Designing a minibinder for a bacterial lysozyme

The site on this bacterial lysozyme is a largely helical surface where nonpolar side chains lie beside acids, amides and hydroxyls. Covering it means displacing water, which is favorable for nonpolar groups but costly for polar ones left without a partner. The binder facing this problem has 63 residues and meets the site with two helices. The structures and binding effects described here may be plausible, but all are computed and none is measured.

Target sequence: MTRAINQAGLDLTKDSEGLRLKTYLCPAGRLTIGYGHTGPNVTDGMVIDEAKAEALLAADLAHAGEGVIKAVKASLNDNQYAALCDFVFNLGAGALAGSTLLKKLNAGAADEFLKWDKATVDGVKKALPGLTKRRAAERTLFLTSEA

Starting binder sequence: DEEERRERDERQAARLFRLLRFLRRSGSSDETLAAFAAAFIEAVSERAAELVLEGLPEFFAER

The predicted pose of the binder on its target:
């Protein structure tokens, strides 16, 4: 599943990357163009216009977003999604995967299961050990990242 | 070379603060902002992480 990045997110990354309409070498020695775009389609001496630079960035952010969607189990508003896309575009999906941020996001979403462990017994709403155990097992399954 | 690495580290730190200000303008809590900063610090060079840590107190005090 893909998710479109909002304009505010696109602008965030544009402000951070800057715009170059001709191929240049980044500090790591890679041929780069547009808003930080690298890859086999970038050749020495290449020239693009701003519309093409924006299209390349949108595609790069959509690719970063695939990593965000795969890793993050929590609901994300459009600005949170954009921020994570910027993060992954800049630092890589591996940096997100290993982060305390990801663990906190996913644990928060999973913890919603734990809230639903009560039932009414003799007119009193209280936690039941069987429900508590089932909710914990569901939380564990939710956190399992199997393809 | 070392000058290019120093400039790259400074740009990375500035990029984090741009991201944090974006999230703050968007209504994110201080807890969320701190979590993004922590993830960033874990992922970047030691020098870039130091620059971020030096700037965080002022960032949160801007309120």
């Amino acid at each position: 599943m893909t998710r479109a990045i909002n304009q505010a997110g696109l602008d965030l990354t544009k402000d951070s990357e800057g715009l170059r309409l001709k191929t240049y070498l980044c500090p790591a020695g890679r041929l780069t163009i547009g808003y930080g775009h690298t890859g086999p389609n970038v050749t020495d001496g290449m020239v693009i216009d701003e519309a093409k630079a924006e299209a390349l960035l949108a595609a790069d952010l959509a690719h970063a977003g695939e990593g965000v969607i795969k890793a993050v189990k929590a609901s994300l508003n459009d600005n949170q999604y954009a921020a994570l896309c910027d993060f992954v575009f800049n630092l890589g999906a591996g940096a997100l995967a290993g982060s305390t941020l990801l663990k906190k996001l996913n644990a928060g979403a999973a913890d919603e299961f734990l809230k639903w462990d009560k039932a009414t017994v003799d007119g009193v709403k209280k936690a039941l050990p069987g429900l508590t155990k089932r909710r914990a097992a569901e939380r564990t399954l939710f956190l399992t990242s199997e393809a | 070379d070392e000058e290019e690495r120093r400039e790259r580290d400074e740009r990375q730190a500035a990029r984090l603060f741009r991201l944090l200000r974006f999230l703050r303008r968007s209504g994110s809590s201080d807890e969320t902002l701190a979590a993004f900063a922590a993830a960033f610090i874990e992922a970047v060079s030691e020098r870039a992480a130091e620059l971020v840590l030096e700037g965080l107190p002022e960032f949160f005090a801007e309120r």

Each design is made from, and compared with, the baseline, meaning the best binder so far. Substitutions are always in the binder.

What happens with leucine in place of Phe40, in the second helix?

Prediction: Binding is greatly reduced, and the baseline stays. Phe40 rests against the target's Leu91, whereas the leucine design cannot be placed reliably on the target. Both side chains are nonpolar, so the ring's size or flat shape probably matters.

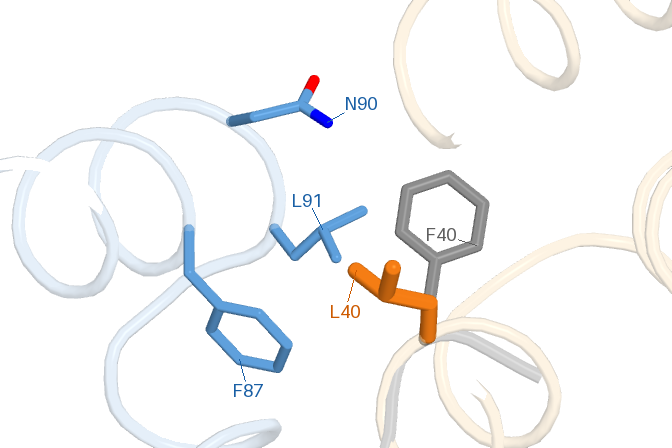
Leucine in place of Phe40 near target Phe87, Asn90 and Leu91, with the old side chain gray, the new one orange and target residues blue. In every panel, a dashed line is a polar contact in that particular model; the discussion ignores those that don't recur across predictions.

How about isoleucine in place of Phe22, in the first helix, with serine in place of Glu42, in the second?

Prediction: This design is far less likely to bind, by the model, and is dropped. Phe22 covers target Ala8, Leu12, Asn79, Ala82 and Ala83, while Glu42 only grazes the target. Losing the ring is the likelier cause, but the substitutions come together and yield no dependable structure to inspect.

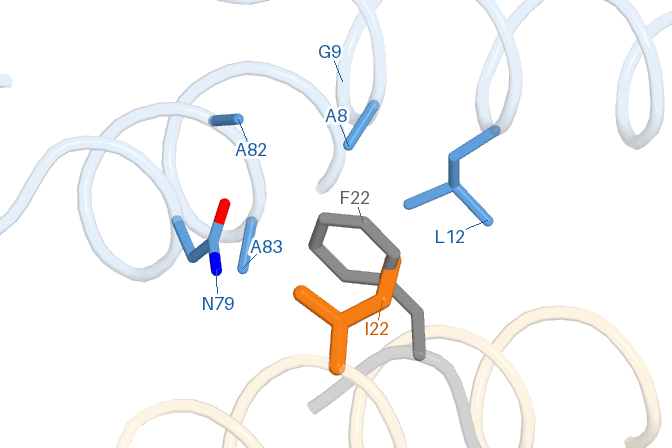
Isoleucine in place of Phe22, with target Ala8, Leu12, Asn79, Ala82 and Ala83.

What does phenylalanine in place of Leu19 do in the first helix?

Prediction: A much weaker binder is expected, so leucine stays. Leu19 sits against target Ala83, and with phenylalanine the model finds no convincing bound arrangement. The ring may be too bulky for this space.

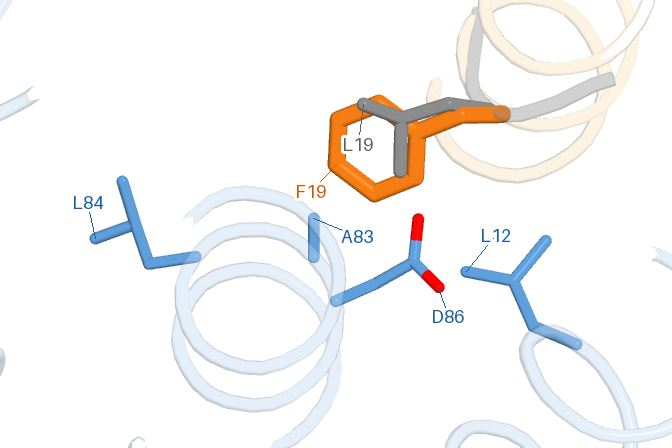
Phenylalanine in place of Leu19, overlaid on the baseline's pose, with target Leu12, Ala83, Leu84 and Asp86.

What follows from leucine in place of Ala35, in the second helix?

Prediction: Binding is improved, and this becomes the baseline. Alanine reaches only target Leu101, while leucine also meets Thr100 and Lys104. The binder's Ala39 loses touch with Leu101, but the extra surface buried by the longer side chain seems to outweigh that.

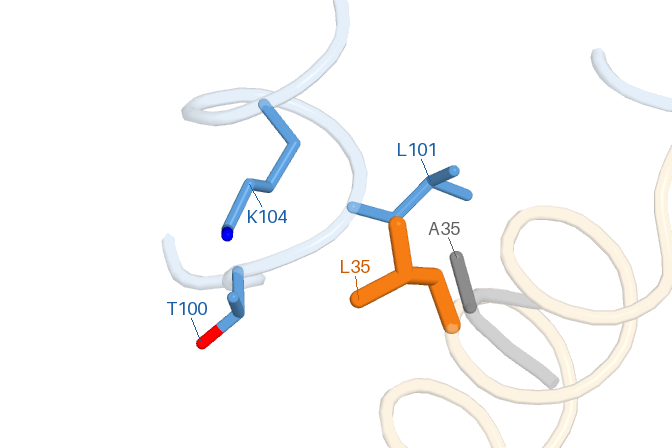
Leucine in place of Ala35, with target Thr100, Leu101 and Lys104.

How does glutamate in place of Leu19 fare?

Prediction: The design is expected to be a weaker binder and is set aside. Glutamate trades leucine's contact with target Ala83 for Leu12 and Asp86, and the binder's phenylalanines shift their contacts too. Bringing two acids together, partly shielded from water, is a plausible cost.

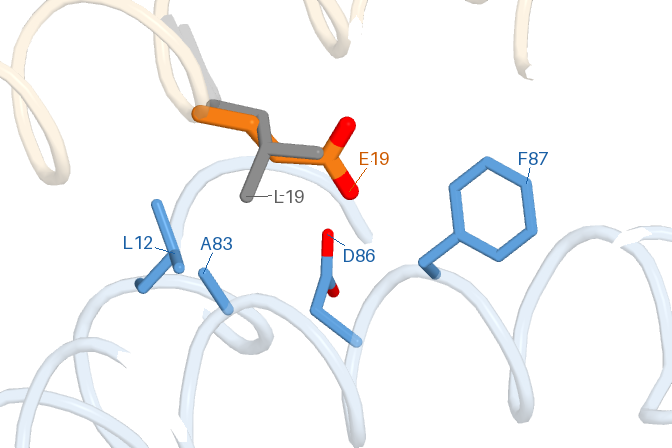
Glutamate in place of Leu19, with target Leu12, Ala83, Asp86 and Phe87.

What if the second helix has methionine in place of Phe36 and glycine in place of Ala39?

Prediction: Binding is sharply reduced, and neither is kept. Methionine retains target Leu101 and gains Phe87 but gives up Ala83 and Leu84. Glycine hardly reaches Phe87, where alanine rests, and the binder's Leu35 loses target Thr100. Poorer packing, a helix loosened by glycine, or both could be responsible.

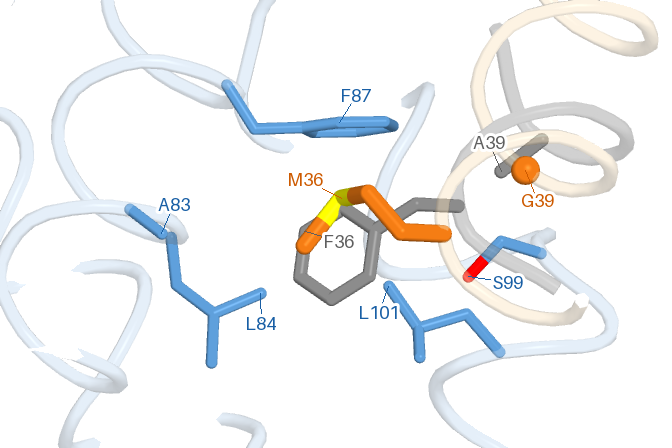
Methionine in place of Phe36 and glycine in place of Ala39, with target Ala83, Leu84, Phe87, Ser99 and Leu101.

What comes of phenylalanine in place of Thr32, in the same helix?

Prediction: The model makes this design far more likely to bind, and it becomes the baseline, carrying Leu35 with it. Threonine has no lasting contact, whereas the ring lies against target Gln80, Leu101 and Leu105, apparently extending the buried nonpolar patch. Across the interface, the binder's Arg15 gains a hydrogen bond to target Asn90, and Leu19 and Leu23 add contacts, though Phe22 and Leu35 lose some packing.

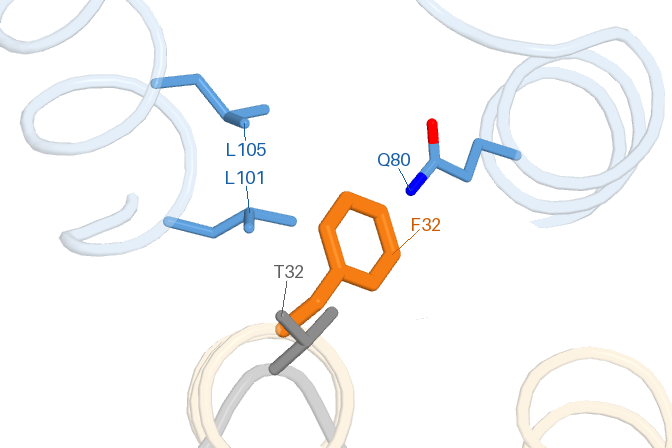
Phenylalanine in place of Thr32, with target Gln80, Leu101 and Leu105.

What is the effect of lysine in place of Arg15, in the first helix?

Prediction: This is expected to be a far weaker binder, so arginine stays. Both residues form salt bridges with target Glu17 and Asp86. Lysine, however, hydrogen bonds to target Ser16 instead of Asn90, and the binder's Gln12 also loses its bond to Asn90. Charge alone seems insufficient: arginine's broad guanidinium group can engage more partners at once.

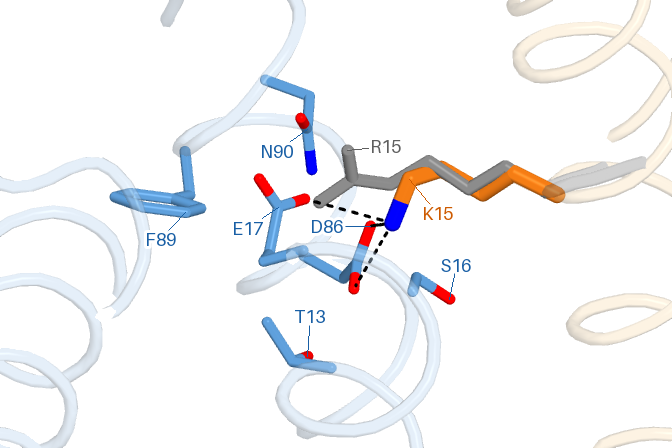
Lysine in place of Arg15, with target Ser16, Glu17, Asp86 and Asn90.

And proline in place of Ser26, at the end of the first helix?

Prediction: Binding is essentially unchanged, and the baseline stands. Either residue touches target Asn79. The binder's Phe22 and Leu35 gain contacts without evident benefit. Proline often disrupts helices, but may be tolerated where the helix is already ending.

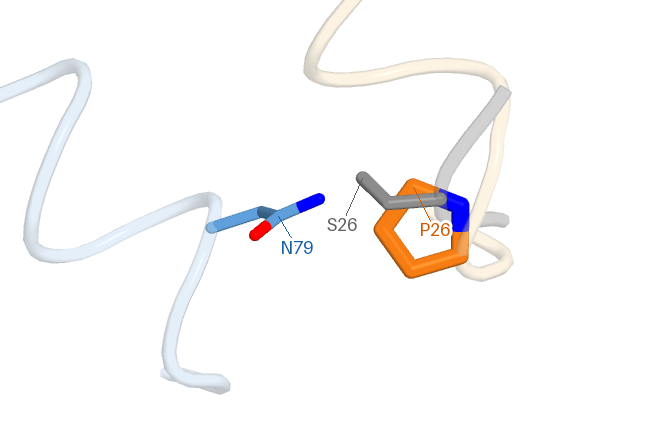
Proline in place of Ser26, with target Asn79.

How does the first helix respond to isoleucine in place of Arg18?

Prediction: The design is about as likely to bind as the baseline, which is retained. Isoleucine keeps the contact with target Leu12 but cannot hydrogen bond to Ser16, and the binder's Arg15 loses its bond to target Asn90. Those bonds appear dispensable here, so that Arg15 bond alone is unlikely to explain the lysine result.

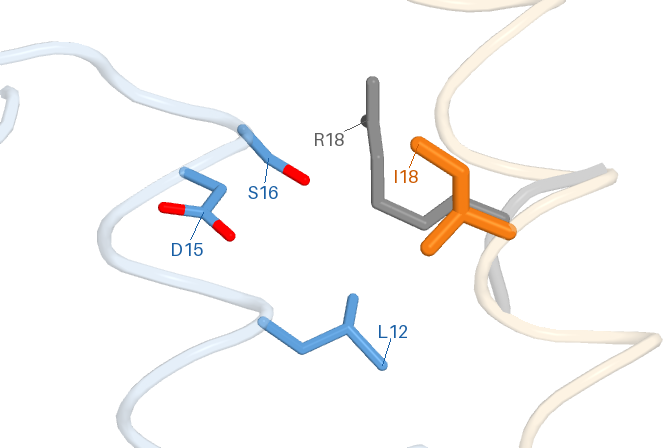
Isoleucine in place of Arg18, with target Leu12, Asp15 and Ser16.

What about aspartate in place of Glu2 with glutamate in place of Arg15, both in the first helix?

Prediction: Binding is greatly reduced, and the pair is discarded. Position 2 has no persistent target contact either way. Glu15 still hydrogen bonds to target Asn90, but faces Glu17 and Asp86 with like charge instead of salt bridges, and the binder's Gln12 loses its bond to Asn90. Repulsion is the probable cause, although it is not tested alone.

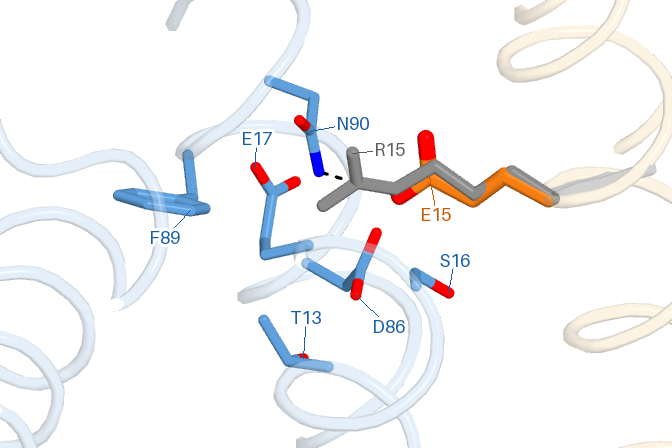
Glutamate in place of Arg15, with target Ser16, Glu17, Asp86 and Asn90.

What does leucine in place of Arg15 bring?

Prediction: By the model, binding is much less likely, and Arg15 remains. Leucine touches only target Asn90, the salt bridges vanish, and the binder's Gln12 again loses its hydrogen bond. A nonpolar side chain presumably offers the target's acids nothing in return.

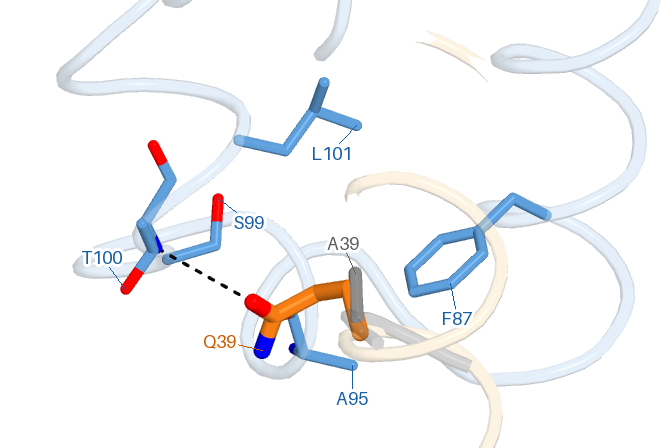
Glutamine in place of Ala39, with target Phe87, Ala95, Ser99 and Thr100.

That caption belongs to the design that comes just before the leucine one, on the same baseline: what happens with glutamate in place of Arg18 and glutamine in place of Ala39?

Prediction: A much weaker binder is expected, and neither is kept. Glu18 only brushes target Leu12 and Ser16, losing arginine's packing and hydrogen bond. Gln39 keeps target Phe87, adds Ser99 and hydrogen bonds to the backbone of Ala95 and Thr100. Added negative charge or a buried amide could be costly, but the contacts do not settle which.

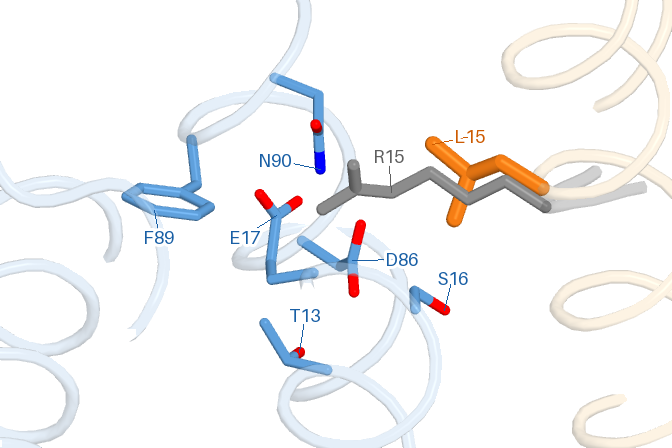
Leucine in place of Arg15, with target Ser16, Glu17, Asp86 and Asn90.

What results from phenylalanine in place of Arg8 with glycine in place of Ser26, toward opposite ends of the first helix?

Prediction: This design is expected to be a stronger binder, and both substitutions enter the baseline. Arg8 has no stable contact, while the ring meets target Pro27. Gly26 exchanges serine's contact with target Asn79 for a backbone hydrogen bond to Asn77. The binder's Phe22 also gains target Gly9 and a backbone bond to Asn79. New packing or a more adaptable helix end could help, and the credit cannot be divided.

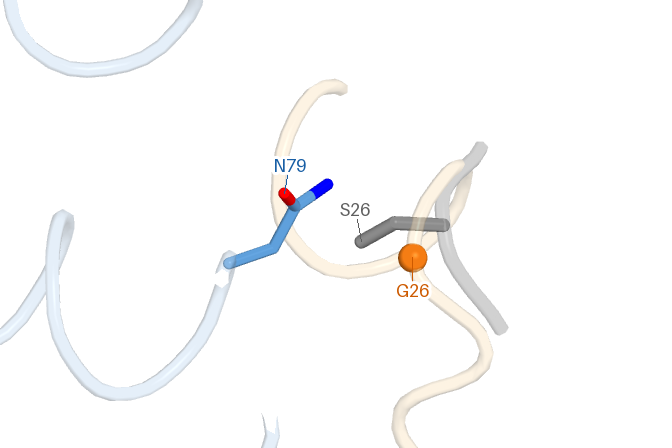
Glycine in place of Ser26, with target Asn79.

What about glycine in place of the neighboring Arg25?

Prediction: Binding is about the same, so arginine stays. Both residues scarcely reach target Asn79, suggesting that this side chain contributes little to the interface.

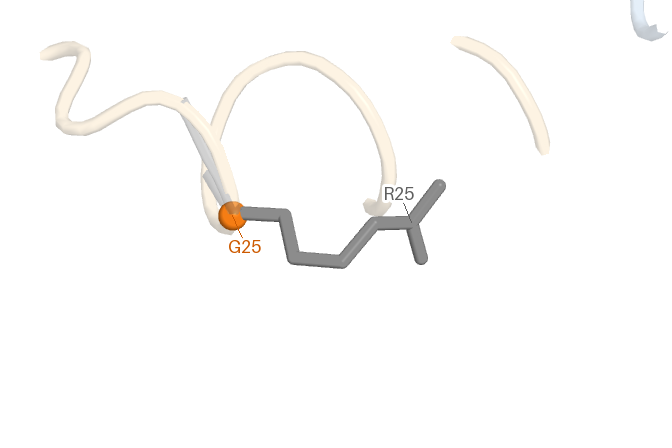
Glycine in place of Arg25, with no target residue near enough to be drawn.

How does lysine in place of Leu19 turn out?

Prediction: Binding is reduced, and leucine is retained. Leu19 now contacts target Leu12, Ala83 and Asp86. Lysine forms a salt bridge with Asp86 but loses Ala83. Since either charge does worse here, the cost of removing water from a charged group probably exceeds what the bridge repays.

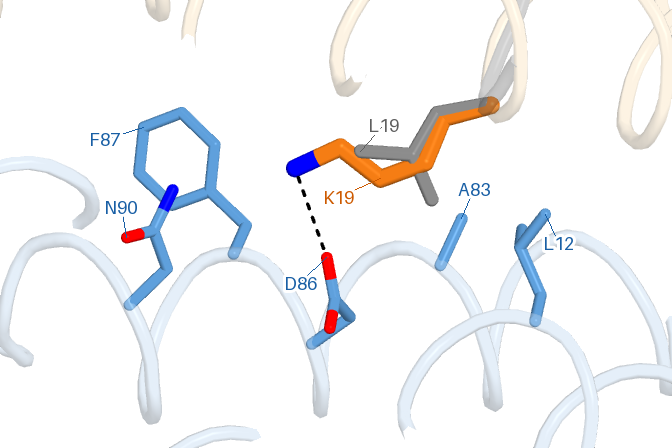
Lysine in place of Leu19, with target Leu12, Ala83 and Asp86.

What happens with leucine in place of Phe22?

Prediction: The design is expected to bind about equally well, and the baseline keeps Phe22. Leucine holds on to target Leu12 and Asn79, including the backbone hydrogen bond, while releasing Ala8, Gly9 and Ala82. The ring thus seems optional here. The earlier isoleucine result might reflect its branching near the backbone, the accompanying Ser42 or the different baseline.

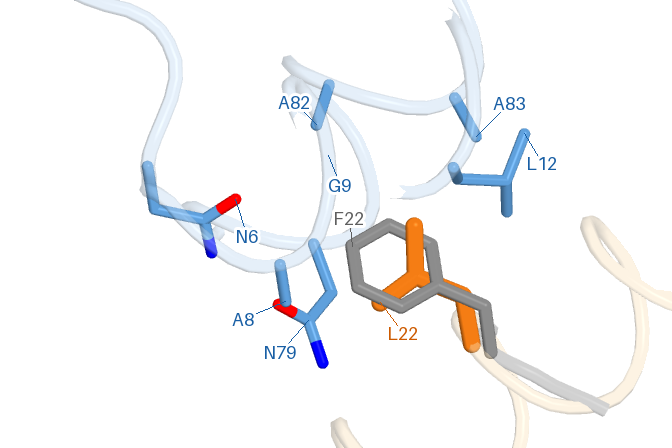
Leucine in place of Phe22, with target Ala8, Gly9, Leu12, Asn79 and Ala82.

The best design overall carries Phe8, Gly26, Phe32 and Leu35, and its predicted binding is greatly improved over the start.

Final binder sequence: DEEERREFDERQAARLFRLLRFLRRGGSSDEFLALFAAAFIEAVSERAAELVLEGLPEFFAER

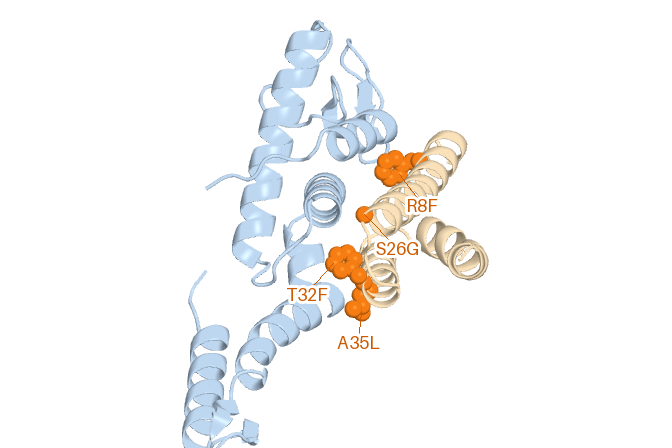
The whole final complex, with the target pale blue, the binder pale orange and side chains that differ from the start as orange spheres.

The predictions favor a binder with a broad nonpolar face on its second helix. Phe32 and Leu35, each beneficial as a single substitution, cover the region around target Leu101, while Phe36 and Phe40 continue across target Ala83, Leu84, Phe87 and Leu91. On the first helix, they favor arginine at position 15, pairing with target Glu17 and Asp86 and joining the binder's Gln12 at target Asn90. Position 19 suits a medium nonpolar side chain such as leucine, and position 22 accepts phenylalanine or leucine. Phe8 and Gly26 are favored as a pair, while isoleucine at 18 and glycine at 25 make little difference.

The predictions argue against lysine, leucine or an acid at position 15, a charge or a bulky ring at 19, and shrinking Phe40 to leucine. Keeping Phe36 and Ala39 is prudent, though that evidence comes only from paired substitutions. In these models, a new salt bridge or hydrogen bond does not ensure better binding, and the clearest gains come from extending nonpolar packing.